The starting design is a 123-residue nanobody that lays its CDR3 along a strand of the target, a DUF5615 domain-containing protein from Micromonosporaceae.

Target sequence: MTGLLLGEMYPPSLAQQLRDAGHDAVAVLDIEVGLASKTDEDVLAWAARNNRCVVTENVADFLRLAHQGAGHAGLILVTRRRFPRTRSGLHRLGKALTDFLSTETPPGRDQILWLPDS

Starting nanobody: EVQLVESGGGVVQPGGSLRLSCAASGFTFSSASFYWYRQAAGIERELIASISSGGNTIYVDSVKGRFTISRDNSENTMYLQMNSLRAEDTGLYYCAAFVITRRRGYLLMTMYWGQGTLVTVSS

Backbone model:
Amino acid sequence: MTGLLLGEMYPPSLAQQLRDAGHDAVAVLDIEVGLASKTDEDVLAWAARNNRCVVTENVADFLRLAHQGAGHAGLILVTRRRFPRTRSGLHRLGKALTDFLSTETPPGRDQILWLPDS
Amino acid sequence: EVQLVESGGGVVQPGGSLRLSCAASGFTFSSASFYWYRQAAGIERELIASISSGGNTIYVDSVKGRFTISRDNSENTMYLQMNSLRAEDTGLYYCAAFVITRRRGYLLMTMYWGQGTLVTVSS
Repeated sequence: MTGLLLGEMYPPSLAQQLRDAGHDAVAVLDIEVGLASKTDEDVLAWAARNNRCVVTENVADFLRLAHQGAGHAGLILVTRRRFPRTRSGLHRLGKALTDFLSTETPPGRDQILWLPDS
Repeated sequence: EVQLVESGGGVVQPGGSLRLSCAASGFTFSSASFYWYRQAAGIERELIASISSGGNTIYVDSVKGRFTISRDNSENTMYLQMNSLRAEDTGLYYCAAFVITRRRGYLLMTMYWGQGTLVTVSS
């Protein structure tokens, strides 16, 4: 299954939480991934080459890139209103992603999914 | 299910005209946005024109004034009228549609692509 790449706004511990739950996830901020200083375009290109679905709250920039024809292996868009970057908000996001992954297939090439659907 | 079928490509002299068609099925045509992309050999596919469900159009600078995107909701068909064609317009032309659906309460957005129609501007 397609793995996840968590955007730069998310801590490596969130990726670890997903891995502890049995899902393939890495973060832009993981040292071994090496994307911490890269642009959204570079991140999306890397994710496409590595068959990873990007999880991000940077909705406008990633939608623009996808619309312009940049290749990707799927996008999951997250709203800050529903999942603020507080300790509790990040915990809820990890739970929501885990629940989603246990029942659904991540979006693939040319697909974009909103989490949650308002 | 969802299908986009391009037609109207061919060989044309510089300065000539072609009209491309994109016949669509498998979704509600009137509510979708449509796009024309082109791809020249060795180059990434580029967006050249778009038309919203409301009929608003956007063009990249390289085709403004020469190309016109339009839609006919009654025929479920989108068009690209290409005038004053140049050698650099040679390439494979794709239509695309951005379709929104629900999957178990999640909002899923999918870009569908046609197979492409070849345009060759031969000097």

Numbering is sequential along each chain, with no antibody scheme applied. Binder Leu107, Met109 and Met111 form backbone hydrogen bonds with target Trp114, Ile112 and Asp110, respectively. At one end of this pairing, binder Tyr106 rests against target Phe100, Glu104 and Leu113, while binder Arg103 and Arg104 make salt bridges to that glutamate. At the other, binder Tyr35, Tyr37 and Phe98 gather around target His67, and the nanobody's framework Trp113 hydrogen-bonds to target Asp110. Every structure here, and every gain, loss or tie, is computed rather than measured.

The first design changes phenylalanine 98 to serine, and its predicted affinity rises above that of the start. The ring lay against target His67 and Ile112, whereas the serine holds no steady contact, though binder Leu108 now reaches target Gln111. Perhaps the bulky ring kept the loop from settling. This becomes the baseline, the best design so far, on which further mutations are made.

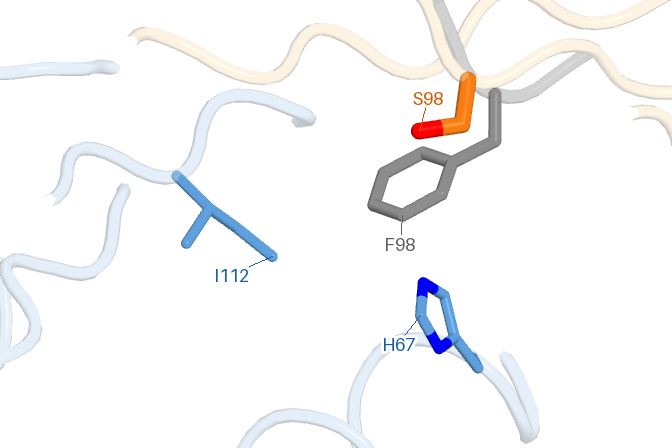
Phenylalanine 98 to serine beside target His67 and Ile112, with the old side chain gray, the new one orange and target residues blue. Only one of the repeated predictions is pictured each time, with dashes for its possible hydrogen bonds; the text goes by what most predictions agree on, which may be fewer bonds.

With tyrosine 106 changed to proline, modeling suggests that the binder loses much of its affinity. The tyrosine covered target Phe100, Glu104, Leu113 and Pro116, and the variant cannot be placed reliably. Proline removes the aromatic ring and constrains the backbone, and either could be responsible. The baseline stands.

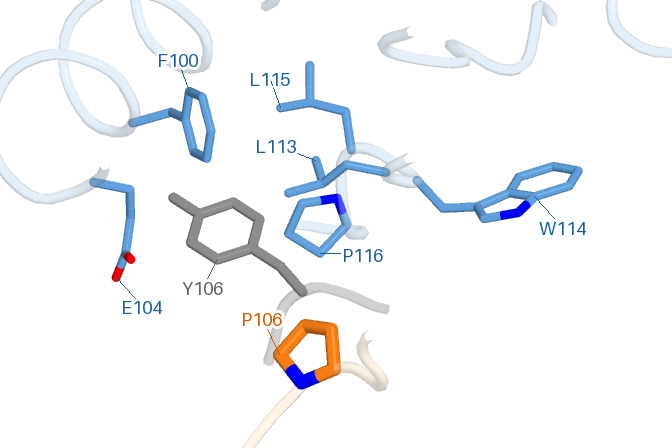
Tyrosine 106 to proline, overlaid on the earlier pose near target Phe100, Glu104, Leu113 and Pro116.

The thing to know about combining glycine 105 to lysine, tyrosine 106 to asparagine and methionine 109 to aspartate is that it weakens the predicted interaction. The lysine leans on target Pro116, and the aspartate keeps the backbone bond to target Ile112. The asparagine hydrogen-bonds to target Glu104 but gives up Phe100. That lost hydrophobic cover may be the cost, although no mutation is isolated, and none is kept.

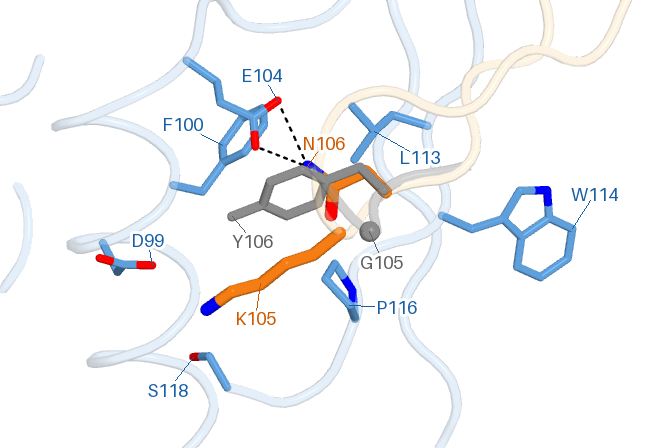
Tyrosine 106 to asparagine and glycine 105 to lysine, near target Phe100, Glu104, Leu113 and Pro116.

Carrying methionine 109 to valine, the binder forms a modeled interaction that about matches the baseline's. Valine loses the packing against target Ile112 but retains the backbone bond, and hydrogen bonds appear from binder Tyr35 to target His67 and from binder Thr110 to target Gln111. The backbone seems to matter more here than the side chain. Methionine stays.

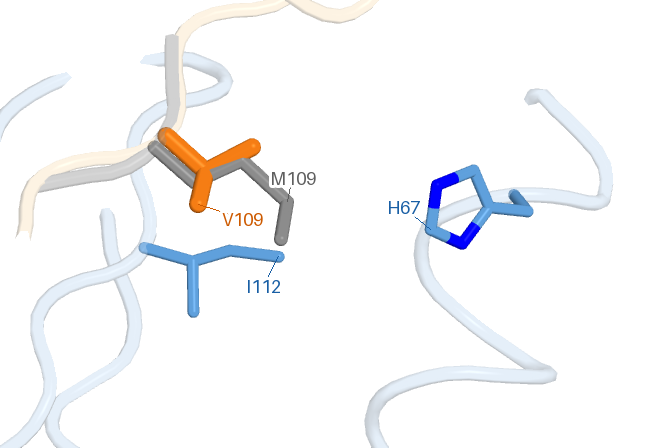
Methionine 109 to valine, with target His67 and Ile112.

The design with tyrosine 106 to phenylalanine and methionine 109 to glutamate roughly keeps its predicted affinity. The ring still covers target Phe100, Glu104 and Leu113, suggesting that the hydroxyl is dispensable in this setting. The new glutamate hydrogen-bonds to target His67, while binder Arg104 loses its salt bridge, so gains and losses may cancel. The baseline is unchanged.

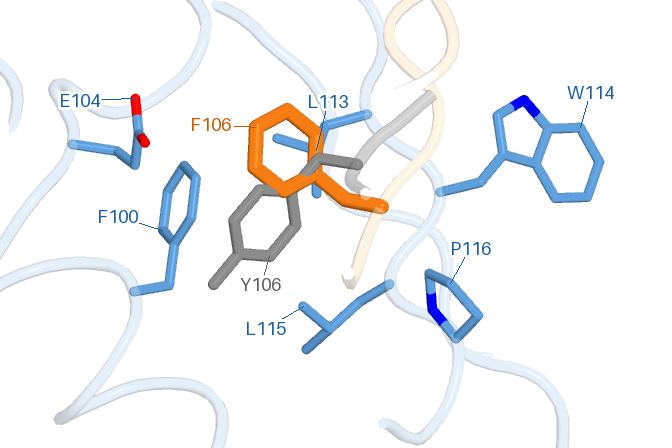
Tyrosine 106 to phenylalanine, among target Phe100, Glu104, Leu113 and Pro116.

Engineered into the baseline, tyrosine 106 to histidine and leucine 107 to phenylalanine greatly loosen predicted binding. Histidine touches the same target residues as tyrosine, but is more polar and may suit this largely hydrophobic patch less well. The phenylalanine keeps the backbone bond to target Trp114 without the leucine's packing against it. These modest changes do not fully explain so large a drop, and both mutations are discarded.

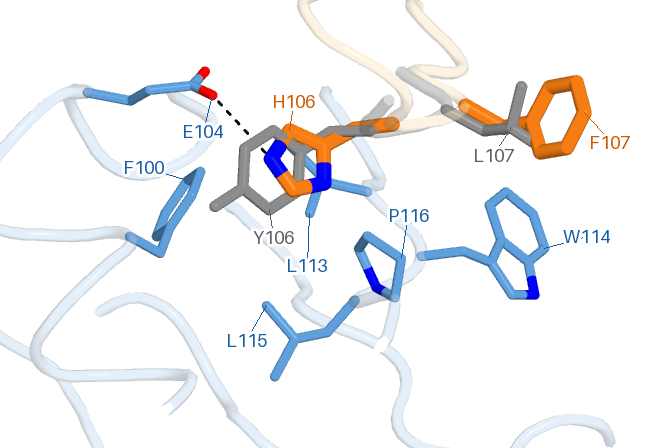
Tyrosine 106 to histidine and leucine 107 to phenylalanine, with target Phe100, Glu104, Leu113 and Trp114.

For arginine 104 to glycine with leucine 107 to proline, computed affinity climbs above the baseline. Glycine gives up a salt bridge to target Glu104, and binder Tyr106 also loses touch with that residue, but binder Arg103 now lies against both it and target Phe100. Proline preserves the packing and backbone bond with target Trp114, since its carbonyl can still accept a hydrogen bond. Plausibly glycine eases the turn while proline steadies the strand. The pair enters the baseline.

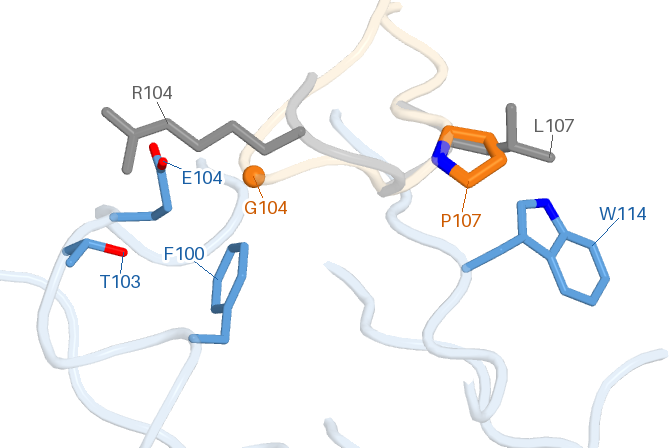
Leucine 107 to proline and arginine 104 to glycine, with target Phe100, Glu104 and Trp114.

On changing tyrosine 35 to serine, leucine 108 to valine and methionine 109 to isoleucine, the binder suffers a large loss of modeled affinity. In CDR1, the short serine lacks the tyrosine's contact with target His67. Valine still meets target Gln111 and Leu113, but isoleucine retains only the backbone bond to target Ile112, and binder Pro107 stops packing against target Trp114. Thinner packing at several points is a likely cause, and the baseline stays.

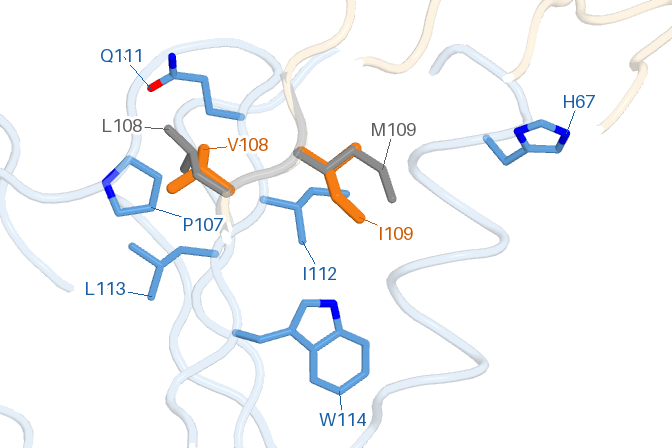
Methionine 109 to isoleucine and leucine 108 to valine, along target Gln111, Ile112, Leu113 and Trp114.

The point about isoleucine 100 to proline, threonine 101 to serine and methionine 111 to leucine is that together they strengthen the predicted interaction. Binder positions 100 and 101 have no lasting target contact before or after, and leucine reproduces methionine's contacts with target His67 and Asp110. Elsewhere, binder Arg103 trades contact with target Phe100 for a hydrogen bond to Gln111, binder Tyr106 regains target Glu104, and binder Trp113 meets target Gly69. The benefit may come indirectly through loop shape. All three are carried forward.

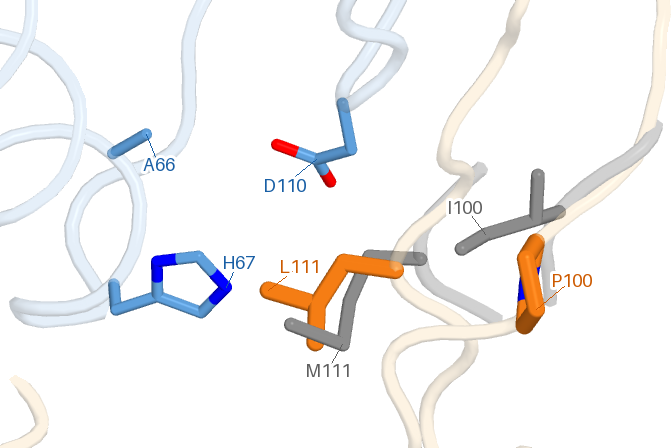
Methionine 111 to leucine and isoleucine 100 to proline, with target Ala66, His67 and Asp110.

Carrying arginine 102 to glycine, the binder is predicted to interact more weakly than this new baseline. Neither residue engages the target steadily, so the contacts offer no explanation. Added flexibility or lost charge might matter, and the arginine is retained.

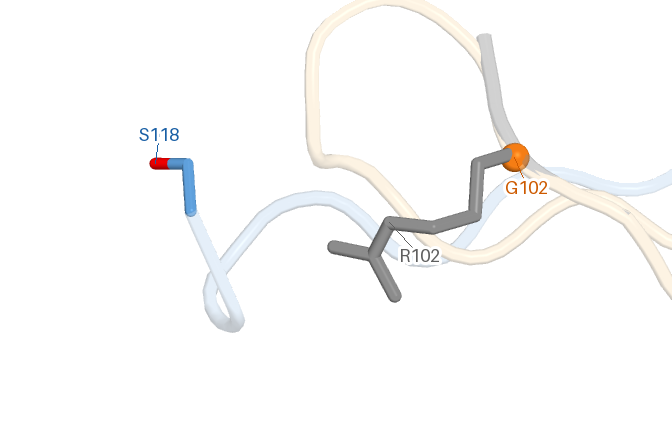
Arginine 102 to glycine, with target Ser118.

The design combining arginine 102 to glycine, arginine 103 to lysine and tyrosine 106 to phenylalanine loses a great deal of predicted affinity. It finds no dependable pose and is dropped. In the baseline, binder Arg103 hydrogen-bonds to target Gln111 and the backbone of target Thr105 and Pro106, a network that lysine's single amino group may struggle to reproduce. The glycine alone costs less and the phenylalanine is tolerated in an earlier design, so suspicion falls on the lysine, without proof.

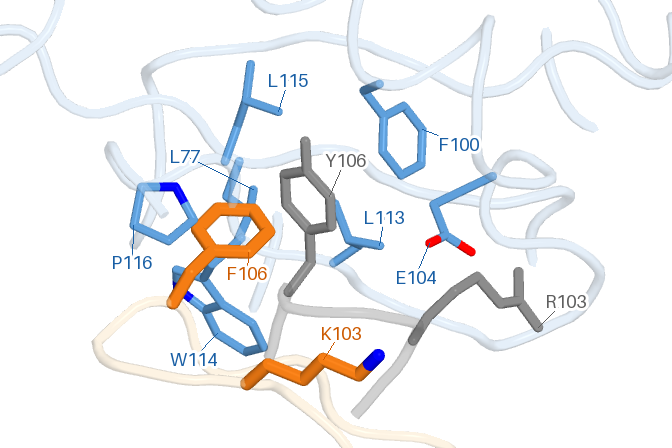
Tyrosine 106 to phenylalanine and arginine 103 to lysine, overlaid on the earlier pose near target Phe100, Glu104 and Leu113.

Built into the baseline, glycine 104 to asparagine, glycine 105 to alanine and leucine 111 to isoleucine loosen modeled binding. Asparagine adds a hydrogen bond to target Glu104, alanine grazes target Pro116, and isoleucine keeps the leucine's contacts. However, binder Arg103 loses its bond to target Pro106, and binder Leu108 and Thr110 lose contacts with target Gln111. Replacing the glycines may distort the turn, and none of the three is adopted.

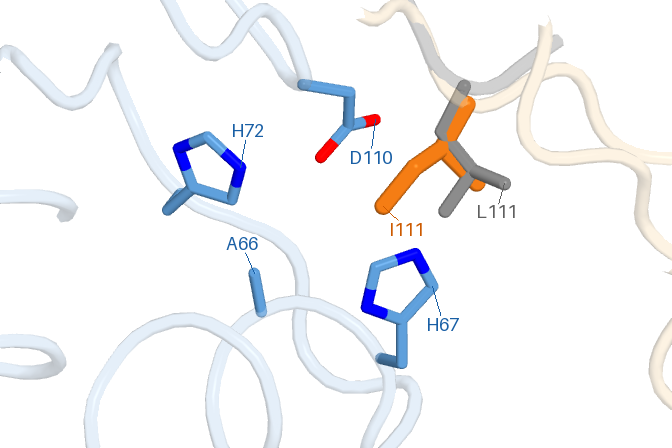
Leucine 111 to isoleucine, with target Ala66, His67, His72 and Asp110.

With glycine 105 to asparagine, tyrosine 106 to proline and leucine 111 to phenylalanine, expected affinity sinks far below the baseline. There is no trustworthy pose from which to read new contacts. Proline removes the ring that covered target Phe100, Glu104, Leu113 and Leu115, and its earlier effect alone suggests that it could account for the result. The baseline holds.

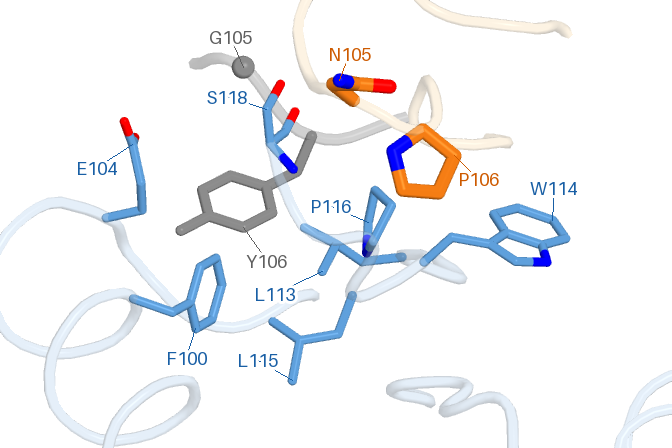
Tyrosine 106 to proline and glycine 105 to asparagine, overlaid on the earlier pose near target Phe100, Glu104, Leu113 and Pro116.

Modeling suggests that, given glycine 104 to histidine and leucine 111 to arginine, the binder loses affinity. Both add hydrogen bonds, histidine to target Glu104 and arginine to target His67. Yet binder Arg103 again loses target Pro106, and binder Leu108 and Thr110 again lose contacts with target Gln111. The same losses in both designs that replace binder Gly104 hint that a side chain there displaces the loop. Neither mutation is kept.

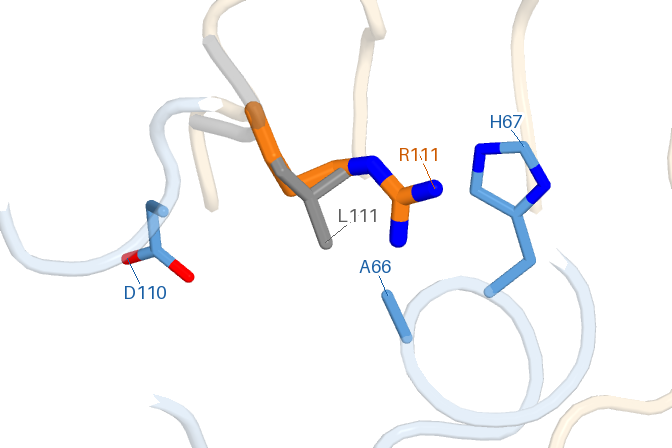
Leucine 111 to arginine, with target Ala66, His67 and Asp110.

The thing to know about proline 107 to isoleucine with leucine 108 to asparagine is that the pair greatly weakens the computed interaction. The proline lay against target Trp114 and the leucine against target Gln111 and Leu113, and the variant's placement is too uncertain to say what replaces those contacts. A polar amide may sit poorly on target Leu113, or the loop may need proline's stiffness. Both are set aside.

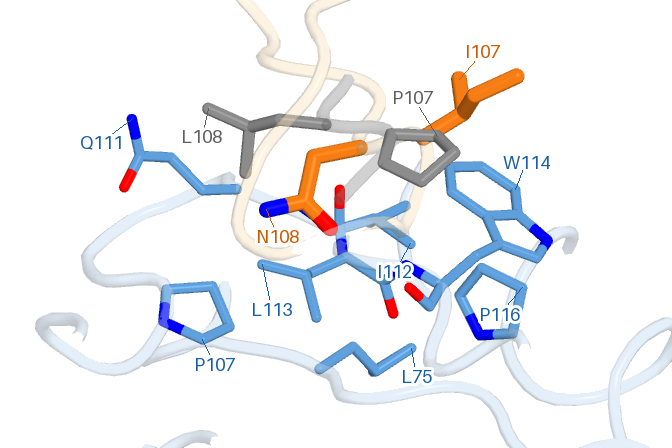
Leucine 108 to asparagine and proline 107 to isoleucine, overlaid on the earlier pose near target Gln111, Leu113 and Trp114.

Carrying tyrosine 106 to methionine, the binder forms a weaker predicted interaction than the baseline does. Methionine still reaches target Phe100, Leu113 and Leu115 and adds Pro116, but leaves Glu104. A flexible hydrophobic chain appears to be only a partial substitute for a flat ring, and tyrosine remains.

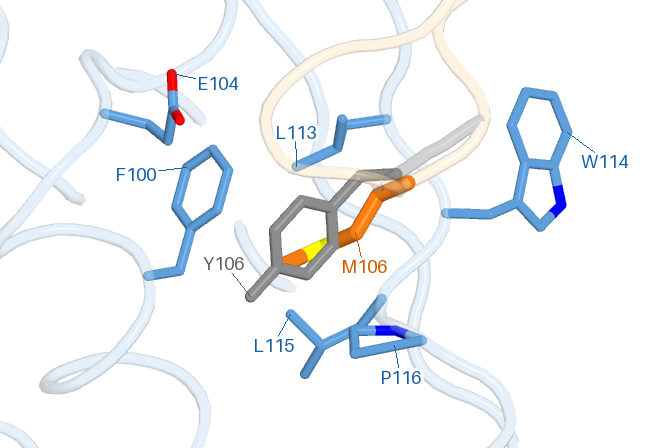
Tyrosine 106 to methionine, among target Phe100, Glu104, Leu113, Leu115 and Pro116.

The best design overall is the ninth, which differs from the start at Ser98, Pro100, Ser101, Gly104, Pro107 and Leu111. It is predicted to bind far better than the start, with a confidently modeled interface.

Final nanobody: EVQLVESGGGVVQPGGSLRLSCAASGFTFSSASFYWYRQAAGIERELIASISSGGNTIYVDSVKGRFTISRDNSENTMYLQMNSLRAEDTGLYYCAASVPSRRGGYPLMTLYWGQGTLVTVSS

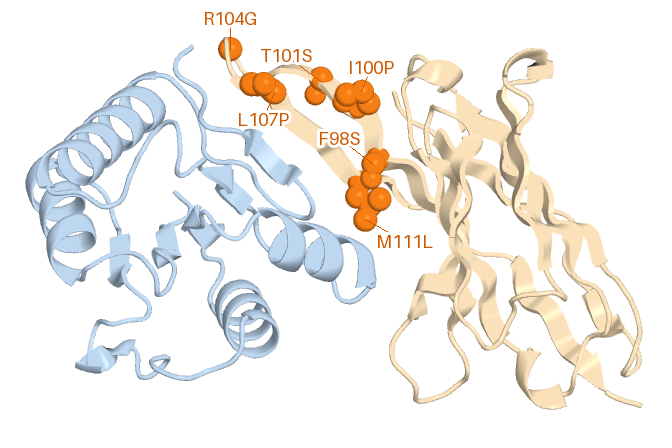
The final complex, with the target pale blue, the binder pale orange and the side chains that differ from the start as orange spheres.

The predictions favor a CDR3 whose backbone, at positions 107, 109 and 111, pairs with target Trp114, Ile112 and Asp110. Proline suits binder position 107 and leucine suits 108 and 111, though none is tested alone, while 109 tolerates valine or glutamate. At one end, the models prefer a largely nonpolar aromatic ring at binder 106 over target Phe100 and Leu113, arginine at binder 103 for its hydrogen bonds, and glycine at binder 104. At the other, they favor binder Tyr35 and Tyr37 around target His67, with a small residue at binder 98, whose serine ends up hydrogen-bonding to that histidine.

They disfavor proline at binder 106 and the loss of binder Arg102, even though that arginine holds no steady contact. Less certainly, they argue against smaller polar residues at binder 35, 106 or 108, and against side chains at binder 104, where a new hydrogen bond comes with losses elsewhere along the loop.